The binder covers a patch of beta strands and neighbouring loops on an actin-like ATPase domain-containing protein from Fusarium. Small and hydrophobic residues make up much of this surface, with charged and polar side chains among and around them. All the structures and binding effects described here are computed, and none has been measured.

Target sequence: MAEDLVVGIDVGMTGTGVAYRRKGRAEVSYLRWGIDMKDPKTPTRLYYNVHHQPPKLVGWGMEVPDDSTEHLKLKEGFKLDFGAVDADQVEVKRMYRDFLTCLFRELSTQRFTPALLGGKQFEETRVLFLFSVPALWDPAVVHDFTQLIRESGFEKEGLRSVRVTMTEPQAVAAYEICVPNLDYKFKVSELKP

Starting design, a 63-residue minibinder: MEEVFRRFNEAFAEAGGKVDEKRSLLKIIYQIKLVVAVEDGADEEEIDRIIREGIAELRKALS

This is the structural model for those sequences.
């Protein structure tokens, strides 16, 4: 395969896991998190100072304490709200974008360094990012998630590509309707002879 | 590729892979293995083998 690095990401309800495979190596590895590097996942959490308008992001992942204060609000579990009819999708999308942006910054500047990449800078590394999505997300939700990934820095034409794992035939069909040039995002292997 | 992911994701979910966030790393690891195998030209038999291996690992973790 052409990529130097394949990175798999699951932004879960409470935790986010990252696995990777380097070209020429047989094993798939995963990132560890926390001050002692024991945790296989980082919390899917954000911390906002609500004395700003709009609220200002002041922490993510492992930086977020377990409690809110009067001025600092813990946000978690927002995956449940993504695409939900009873949730403010503007706010939920902002939180998801913030989390994804922090994640990309951490991966690109702190985790996938020349030490891990055999001397190659991340900015020169060909990467396939693979995101796992819930089986029950309908096509519009998957589309919105994919757009947030693109807005967060993961995709760069000619260098980094993003693929979202499709788990529902309905999701693929609706995505083809909503995105006119679908072939660059999905294989046409689902079209049967 | 999308069909391979659908096959794996359905089998993984049916075997109980939705229940525990710890098992979501196993899902990601096998999705990476499948992407690499497909891009390296693996045939259907090899793809099926990788999927079965992933399901077997999940079942071990559940017991």
């Amino acid at each position: 395969m052409a990529e130097d690095l394949v990175v798999g990401i699951d932004v879960g309800m409470t935790g986010t896991g990252v696995a990777y495979r380097r070209k020429g190596r047989a094993e798939v590895s995963y990132l560890r998190w926390g001050i002692d590097m024991k945790d296989p996942k980082t919390p899917t959490r954000l911390y906002y100072n609500v004395h700003h308008q709009p609220p200002k992001l002041v922490g993510w992942g492992m930086e977020v304490p377990d409690d809110s204060t009067e001025h600092l609000k813990l946000k978690e579990g927002f995956k449940l709200d993504f695409g939900a009819v009873d949730a403010d999708q503007v706010e939920v999308k902002r939180m998801y974008r913030d989390f994804l942006t922090c994640l990309f910054r951490e991966l690109s500047t702190q985790r996938f360094t020349p030490a891990l990449l055999g001397g190659k800078q991340f900015e020169e590394t060909r990467v396939l990012f693979l995101f796992s999505v819930p089986a029950l997300w309908d096509p519009a939700v998957v589309h919105d998630f994919t757009q947030l990934i693109r807005e967060s820095g993961f995709e760069k034409e000619g260098l980094r590509s993003v693929r979202v794992t499709m788990t529902e035939p309905q999701a693929v069909a609706a995505y083809e309707i909503c995105v006119p040039n679908l072939d660059y995002k999905f294989k046409v292997s689902e079209l049967k002879p | 590729m999308e069909e391979v992911f659908r096959r794996f994701n359905e089998a993984f979910a049916e075997a109980g892979g939705k229940v525990d966030e710890k098992r979501s790393l196993l899902k990601i690891i096998y999705q990476i293995k499948l992407v690499v195998a497909v891009e390296d030209g693996a045939d259907e038999e090899e793809i099926d083998r990788i999927i079965r291996e992933g399901i077997a690992e999940l079942r071990k973790a559940l017991s």

The binder's second helix makes most of the initial contacts, running from the target's Lys41, across the strands, to the target's N-terminus. Its first helix meets the target around Thr165. Each variant is built on the current lead, meaning the best design so far, and is compared with it.

## Variant 1: E14R

At a first pass, E14R is predicted to help binding. Glu14, in the binder's first helix, has no consistent partner, while Arg14 rests against the target's Tyr175. The binder shifts, bringing its Arg6 against the target's Glu168 and drawing its Leu25 off the target's Pro40. Arginine's long reach and flat tip suit an aromatic neighbour, which may explain the gain. E14R is carried forward.

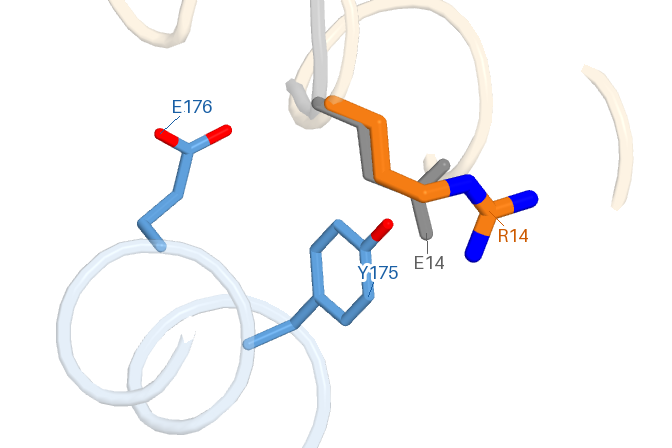
E14R near the target's Tyr175 and Glu176, with the old binder laid onto the new pose, the old side chain in gray, the new one in orange and target residues in blue. Dashes in these pictures mark polar contacts in a single prediction; the description keeps to bonds found in a majority of the models.

## Variant 2: V19D+E21D+K33Q

In predicted binding, V19D+E21D+K33Q outperforms the current lead. The binder's Glu21 has a backbone hydrogen bond with the target's Lys41, whereas Asp21 forms a salt bridge with that lysine and also touches Pro40 beside it. The binder's Gln33 keeps the old contact with the target's Val28 and adds hydrogen bonds to its Arg21 and the backbone of its Ala26. Binder position 19 has no regular partner before or after.

The new polar links are plausible contributors, but the pose also moves, and no edit can be credited alone. All three are carried forward.

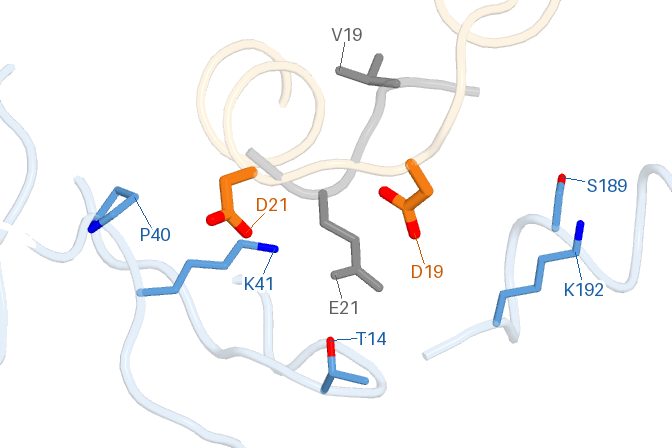
E21D and V19D, with target residues including Thr14, Pro40 and Lys41.

## Variant 3: L25I

With L25I, the modelled bond with the target is about as strong as in the current lead. Both side chains lean on the target's Tyr30, and contacts elsewhere are both gained and lost. This spot seems to accept either branching pattern in a hydrophobic side chain. The lead keeps Leu25.

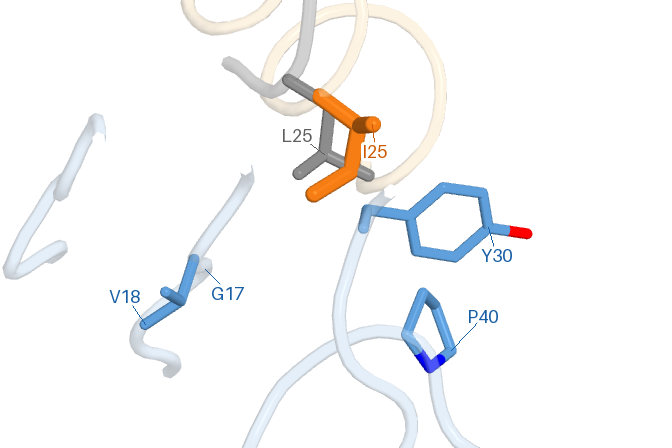
L25I beside the target's Gly17, Val18, Tyr30 and Pro40.

## Variant 4: S24W+Q31L+E39K

Once S24W+Q31L+E39K is introduced, binding is expected to fall far below the current lead's. The binder's Lys39 turns a like-charge pairing with the target's Glu3 into a salt bridge. However, the binder loses the hydrogen bonds from Ser24 to the target's Lys41 and from Gln31 to the target's Thr165, and its Ile28 slips off the target's Val18 and Ala19. Those losses, perhaps along with tryptophan's bulk, seem to outweigh the better charge match.

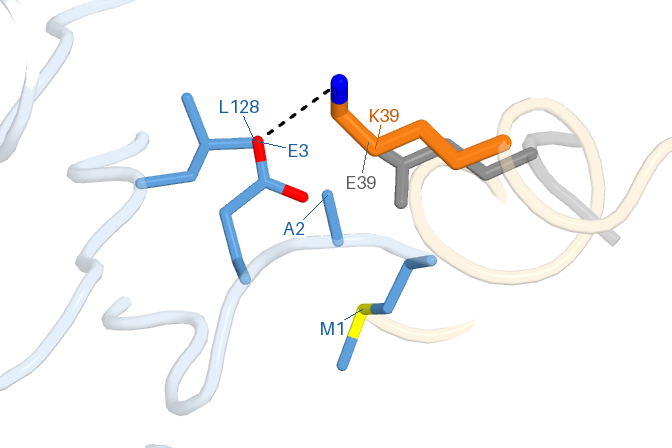
E39K with the target's Met1, Ala2, Glu3 and Leu128.

## Variant 5: R6L+I28L+Q33A

The short answer on R6L+I28L+Q33A is that it hurts predicted binding badly. The binder's Ala33 loses everything glutamine provides, including the hydrogen bonds to the target's Arg21 and Ala26. Its Leu28 still lies against the strands, and its Leu6, like the arginine before it, only grazes the target. The lost hydrogen bonds are a reasonable suspect, though the altered shape at position 28 could matter too.

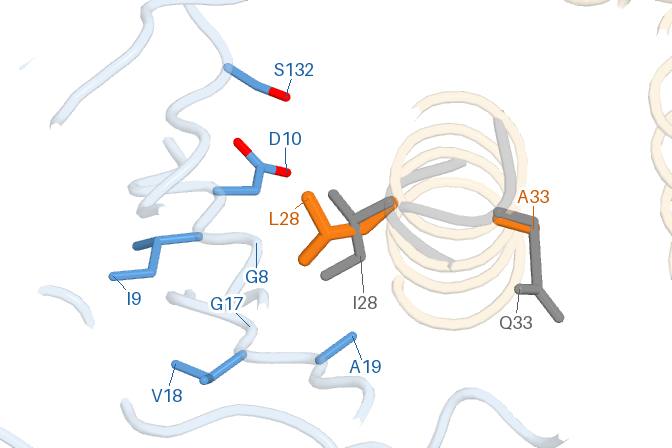
I28L and Q33A, with target residues including Gly8, Ile9, Val18 and Ala19.

## Variant 6: A13V+I28E+Q31H

In computed binding, A13V+I28E+Q31H underperforms the current lead by a wide margin. No reliable pose emerges, so only the old contacts offer clues. In the lead, Ala13 has no regular partner, Ile28 covers the target's Gly8, Val18 and Ala19, and Gln31 hydrogen-bonds to the target's Thr165. Burying a glutamate against that nonpolar patch is probably costly, although this variant does not isolate the effect.

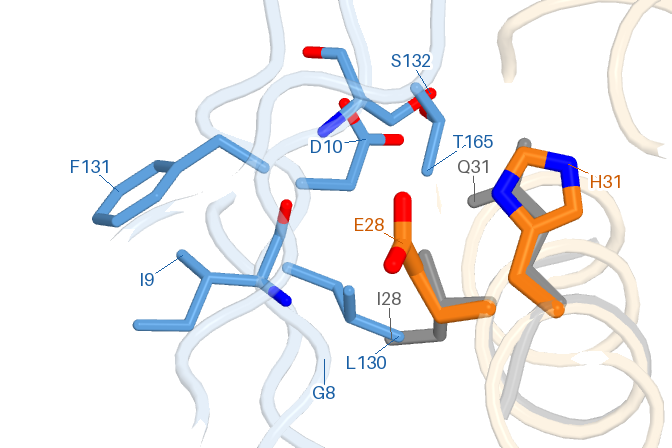
I28E and Q31H laid onto the earlier design's pose, near target residues including Gly8, Asp10, Ser132 and Thr165.

## Variant 7: K27G

With K27G, the predicted bond with the target is weaker than in the current lead. The binder's Lys27 only brushes the target's Ser132, and glycine gives up even that. The pose moves, and the binder's Ile28 leaves the target's Val18 and Ala19. Glycine tends to destabilize helices, so the cost may come from loosening the main binding helix.

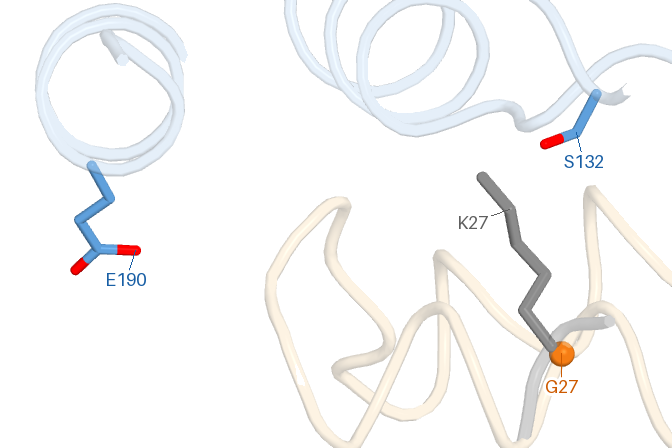
K27G with the target's Ser132 and Glu190.

## Variant 8: I32K

Once I32K is made, binding is expected to drop sharply relative to the current lead. The binder's Ile32 nestles among the target's Val6, Gly8, Ala19, Tyr20, Arg21 and Val28. With lysine there, the binder cannot be placed with confidence. A buried positive charge likely fits poorly in this mostly hydrophobic pocket, especially beside an arginine.

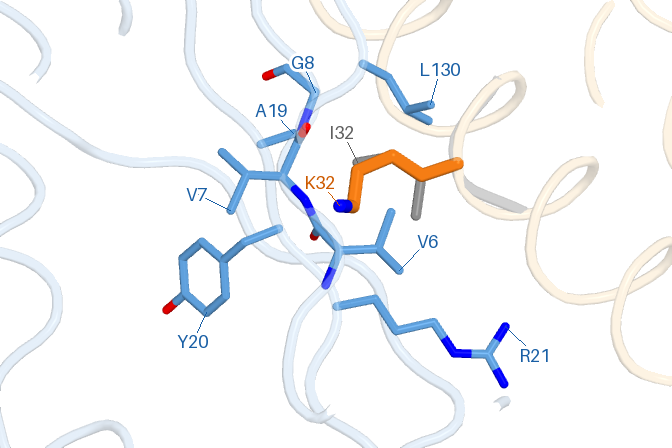
I32K laid onto the earlier design's pose, among target residues including Val6, Gly8, Ala19 and Arg21.

## Variant 9: F5Y

On a quick look, F5Y seems to hurt modelled binding. The binder's Phe5 touches the target's Arg163 and Thr165, while Tyr5 keeps only the threonine. As the binder moves, its Gln33 loses the hydrogen bond to the target's Ala26, though new polar links form with the target's Ser132 and Arg163. The added hydroxyl may be awkward here, but these mixed changes don't settle the cause.

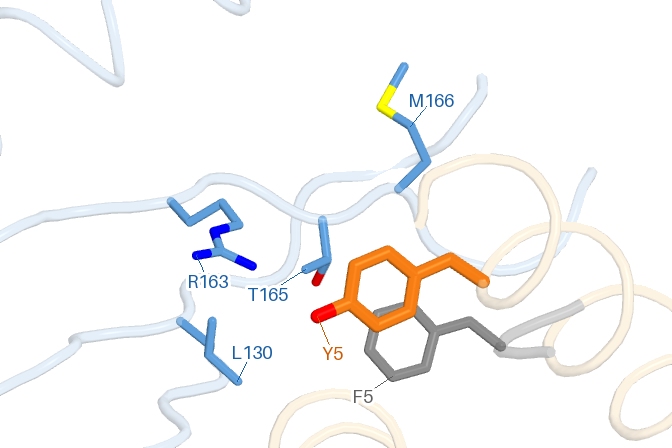
F5Y beside the target's Leu130, Arg163, Thr165 and Met166.

## Variant 10: R6M

The predicted binding of R6M roughly parallels the current lead's. The binder's Arg6 makes only glancing contact with the target's Glu168, and Met6 settles against the target's Met166 instead. The shifted pose adds contacts, including a salt bridge from the binder's Lys27 to the target's Glu168. Extra contacts evidently need not make a better design, and the lead keeps Arg6.

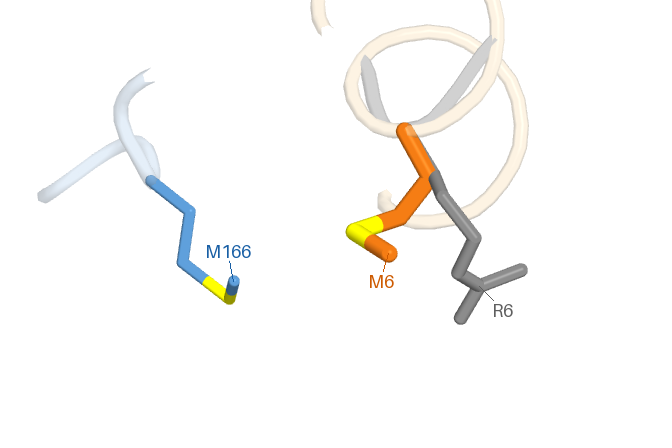
R6M beside the target's Met166, with the old binder laid onto the new pose.

## Variant 11: D40F

With D40F, the computed bond with the target is much weaker than in the current lead. The binder's Asp40 hydrogen-bonds to the backbone of the target's Met1, which a phenylalanine side chain cannot do, and the ring finds no other partner. The binder's Gln33 also loses its hydrogen bonds, and its Val36 parts from the target's Met1. The aspartate appears to hold this end of the helix in place.

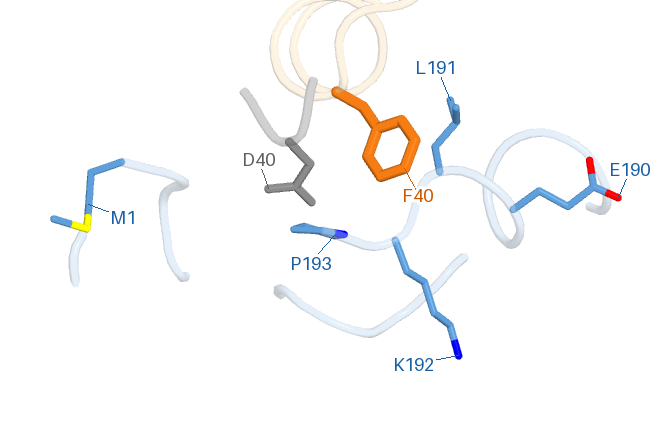
D40F with target residues including Met1, Leu191 and Lys192.

## Variant 12: M1F

After M1F, binding is expected to decrease relative to the current lead. The binder's own Met1 skims the target's Arg163, and Phe1 makes fuller contact with it. Meanwhile, the binder's Phe5 loses that same arginine, and its Gln31 no longer sits snugly against the target's Thr165. The new ring may be gaining its contact at the expense of existing ones.

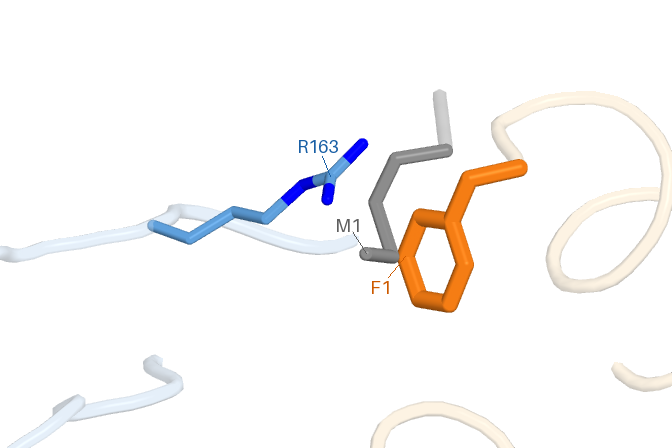
M1F next to the target's Arg163.

## Variant 13: R6K+D20N+L25M

In brief, R6K+D20N+L25M looks about neutral for predicted binding. The edits at binder positions 6 and 20 remove faint contacts with the target's Glu168 and Lys41, respectively. The binder's Met25 stays on the target's Tyr30 and also reaches its Gly17 and Lys41. This fits a tolerance for different hydrophobic shapes at position 25, though opposing effects could be cancelling. The lead is unchanged.

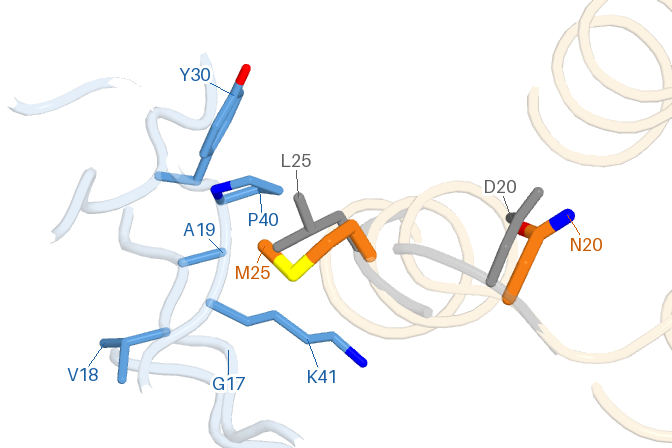
L25M and D20N, with target residues including Gly17, Tyr30 and Lys41.

## Variant 14: D21V+K27R+Q33M

In modelled binding, D21V+K27R+Q33M underperforms the current lead. The binder's Val21 and Met33 preserve the packing at their positions, but give up the salt bridge to the target's Lys41 and the hydrogen bonds to its Arg21 and Ala26. The binder's Arg27 and Arg23 gain salt bridges to the target's Glu168, apparently without making up the difference. This suggests that the lost polar links offer something beyond filling space.

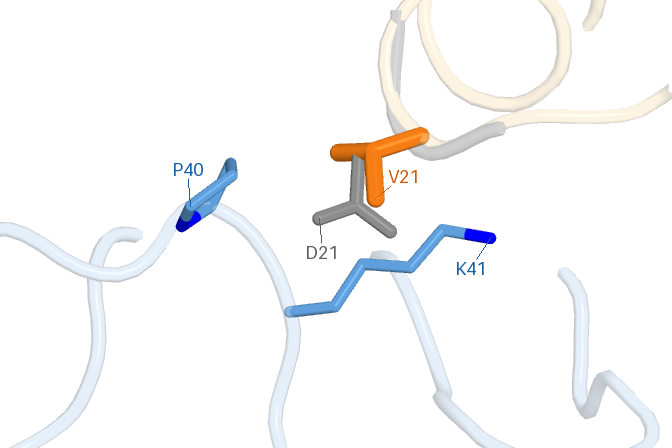
D21V beside the target's Pro40 and Lys41.

## Variant 15: A13S+V36L+E39N

With A13S+V36L+E39N, the predicted bond with the target is far weaker than in the current lead. The direct contacts explain little: binder position 13 stays unengaged, Leu36 meets the target's Met1 and Arg21 just as valine does, and Asn39 removes a like charge near the target's Glu3. The pose moves, however, separating the binder's Ser24 from the target's Lys41, and its Ile32 and Gln33 from the target's Arg21. Crowding by the larger leucine is one possible cause.

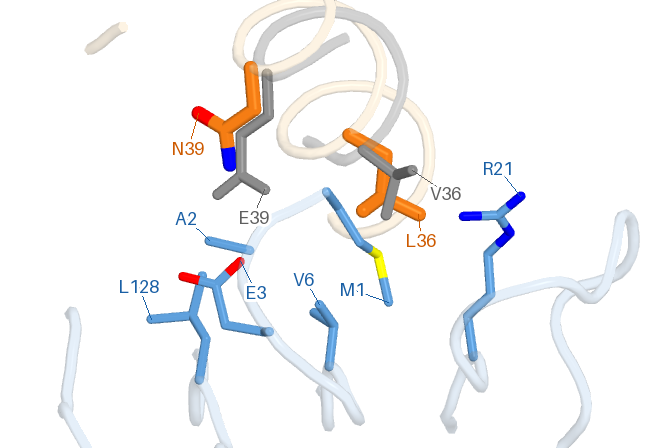
V36L and E39N, with target residues including Met1, Glu3 and Arg21.

## Variant 16: F5L

Once F5L is in place, binding is expected to increase relative to the current lead. Where the binder's Phe5 lies against the target's Arg163 and Thr165, Leu5 only just reaches the threonine. The binder resettles, giving up some packing while its Asn9 gains a hydrogen bond to the target's Thr165, its Ala13 meets the target's Glu168, and its Arg23 meets the target's Gln170.

A smaller side chain may let the first helix seat better, which would also fit the poorer result with tyrosine. F5L is carried forward.

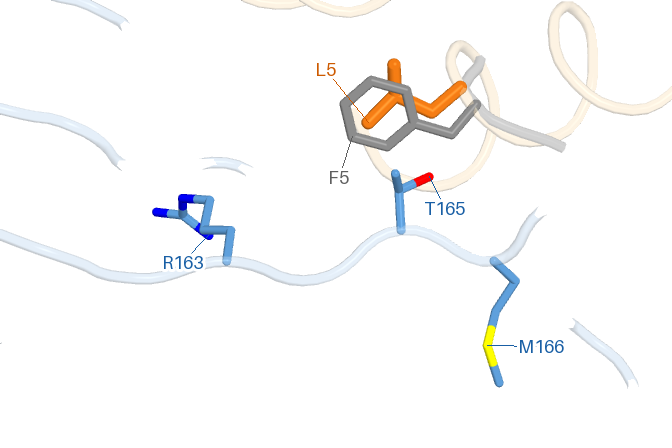
F5L beside the target's Arg163, Thr165 and Met166.

## Variant 17: S24D+I28L+V36A

At a glance, S24D+I28L+V36A is predicted to hurt binding severely. The binder's Ser24 hydrogen-bonds to both Asp10 and Lys41 of the target, while Asp24 pairs with the lysine but puts a negative charge beside the aspartate. The binder's Leu28 trades the target's Asp10 and Gly17 for Ile9 and Val18, and its Ala36 no longer reaches the target's Met1. Repulsion and altered packing could both contribute. Both variants containing I28L fare far worse, but neither tests it alone.

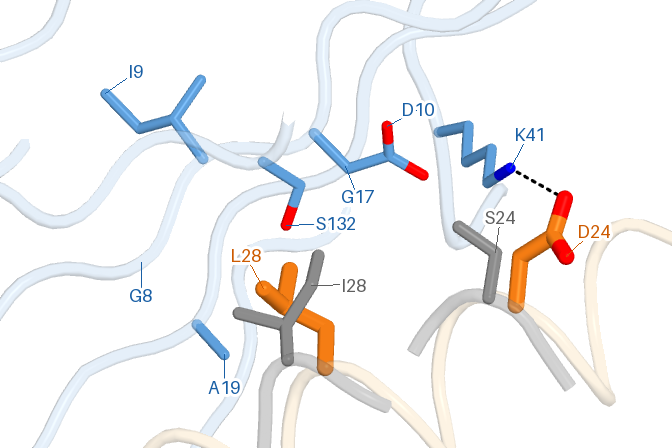
I28L and S24D, with target residues including Gly8, Asp10, Ala19 and Lys41.

## Variant 18: I28S

In computed binding, I28S falls far short of the current lead. The binder's Ile28 covers the target's Gly8, Asp10, Gly17 and Ala19, and with serine no dependable pose is found. Glycine and alanine leave room above a strand for a partner's side chain, and serine is probably too small and polar to fill it. The lead keeps Ile28.

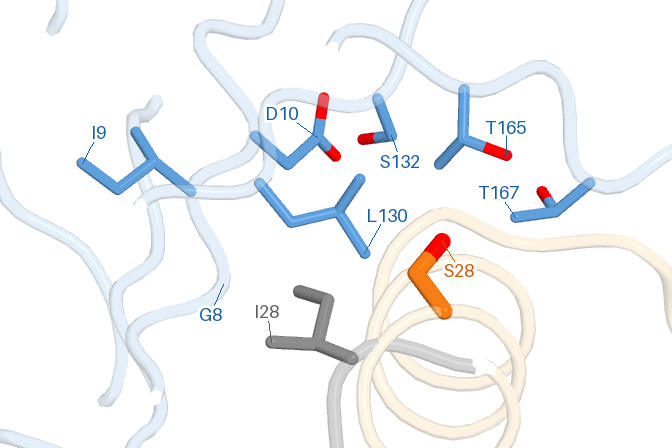
I28S with target residues including Gly8, Ile9, Asp10 and Ser132.

## The final design

The best design overall is variant 16, which carries F5L+E14R+V19D+E21D+K33Q. It is predicted to bind far better than the starting design, and its interface is modelled with confidence.

Final sequence: MEEVLRRFNEAFARAGGKDDDKRSLLKIIYQIQLVVAVEDGADEEEIDRIIREGIAELRKALS

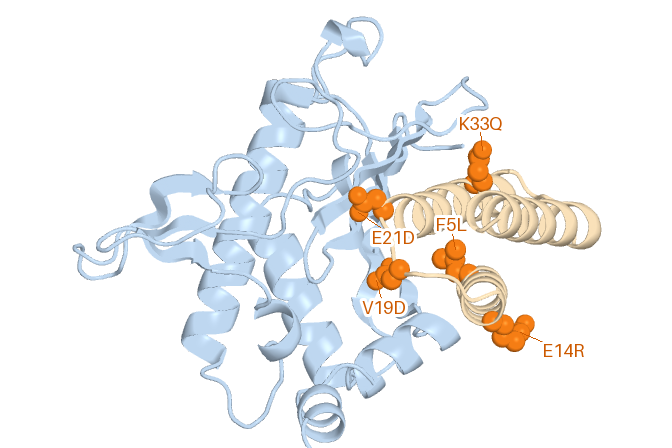
The whole final complex, with the target in pale blue, the binder in pale orange and the side chains that differ from the start as orange spheres.

## What this target wants

The predictions favor a helix that lays hydrophobic side chains across the target's strands, with the binder's Ile28 and Ile32 covering the area around the target's Gly8 and Ala19. Binder position 25, against the target's Tyr30, is more forgiving and appears to accept leucine, isoleucine or methionine.

Around that core, the favored designs make well-placed polar links. The binder's Asp21 pairs with the target's Lys41, its Ser24 bridges the target's Asp10 and Lys41, its Gln33 reaches the target's Arg21 and Ala26, and its Asp40 holds the backbone of the target's Met1. Only Asp40 is tested alone, so the case for the others is less direct. On the binder's first helix, the predictions prefer leucine to an aromatic ring at position 5, and arginine to glutamate at position 14.

They argue against charged or small polar residues in the core, glycine at binder position 27, and phenylalanine at positions 1 and 40. Val36 is also safest left alone, since both combinations that change it do poorly. Finally, a new salt bridge is a doubtful trade when it comes with the loss of the hydrogen bonds that flank the core.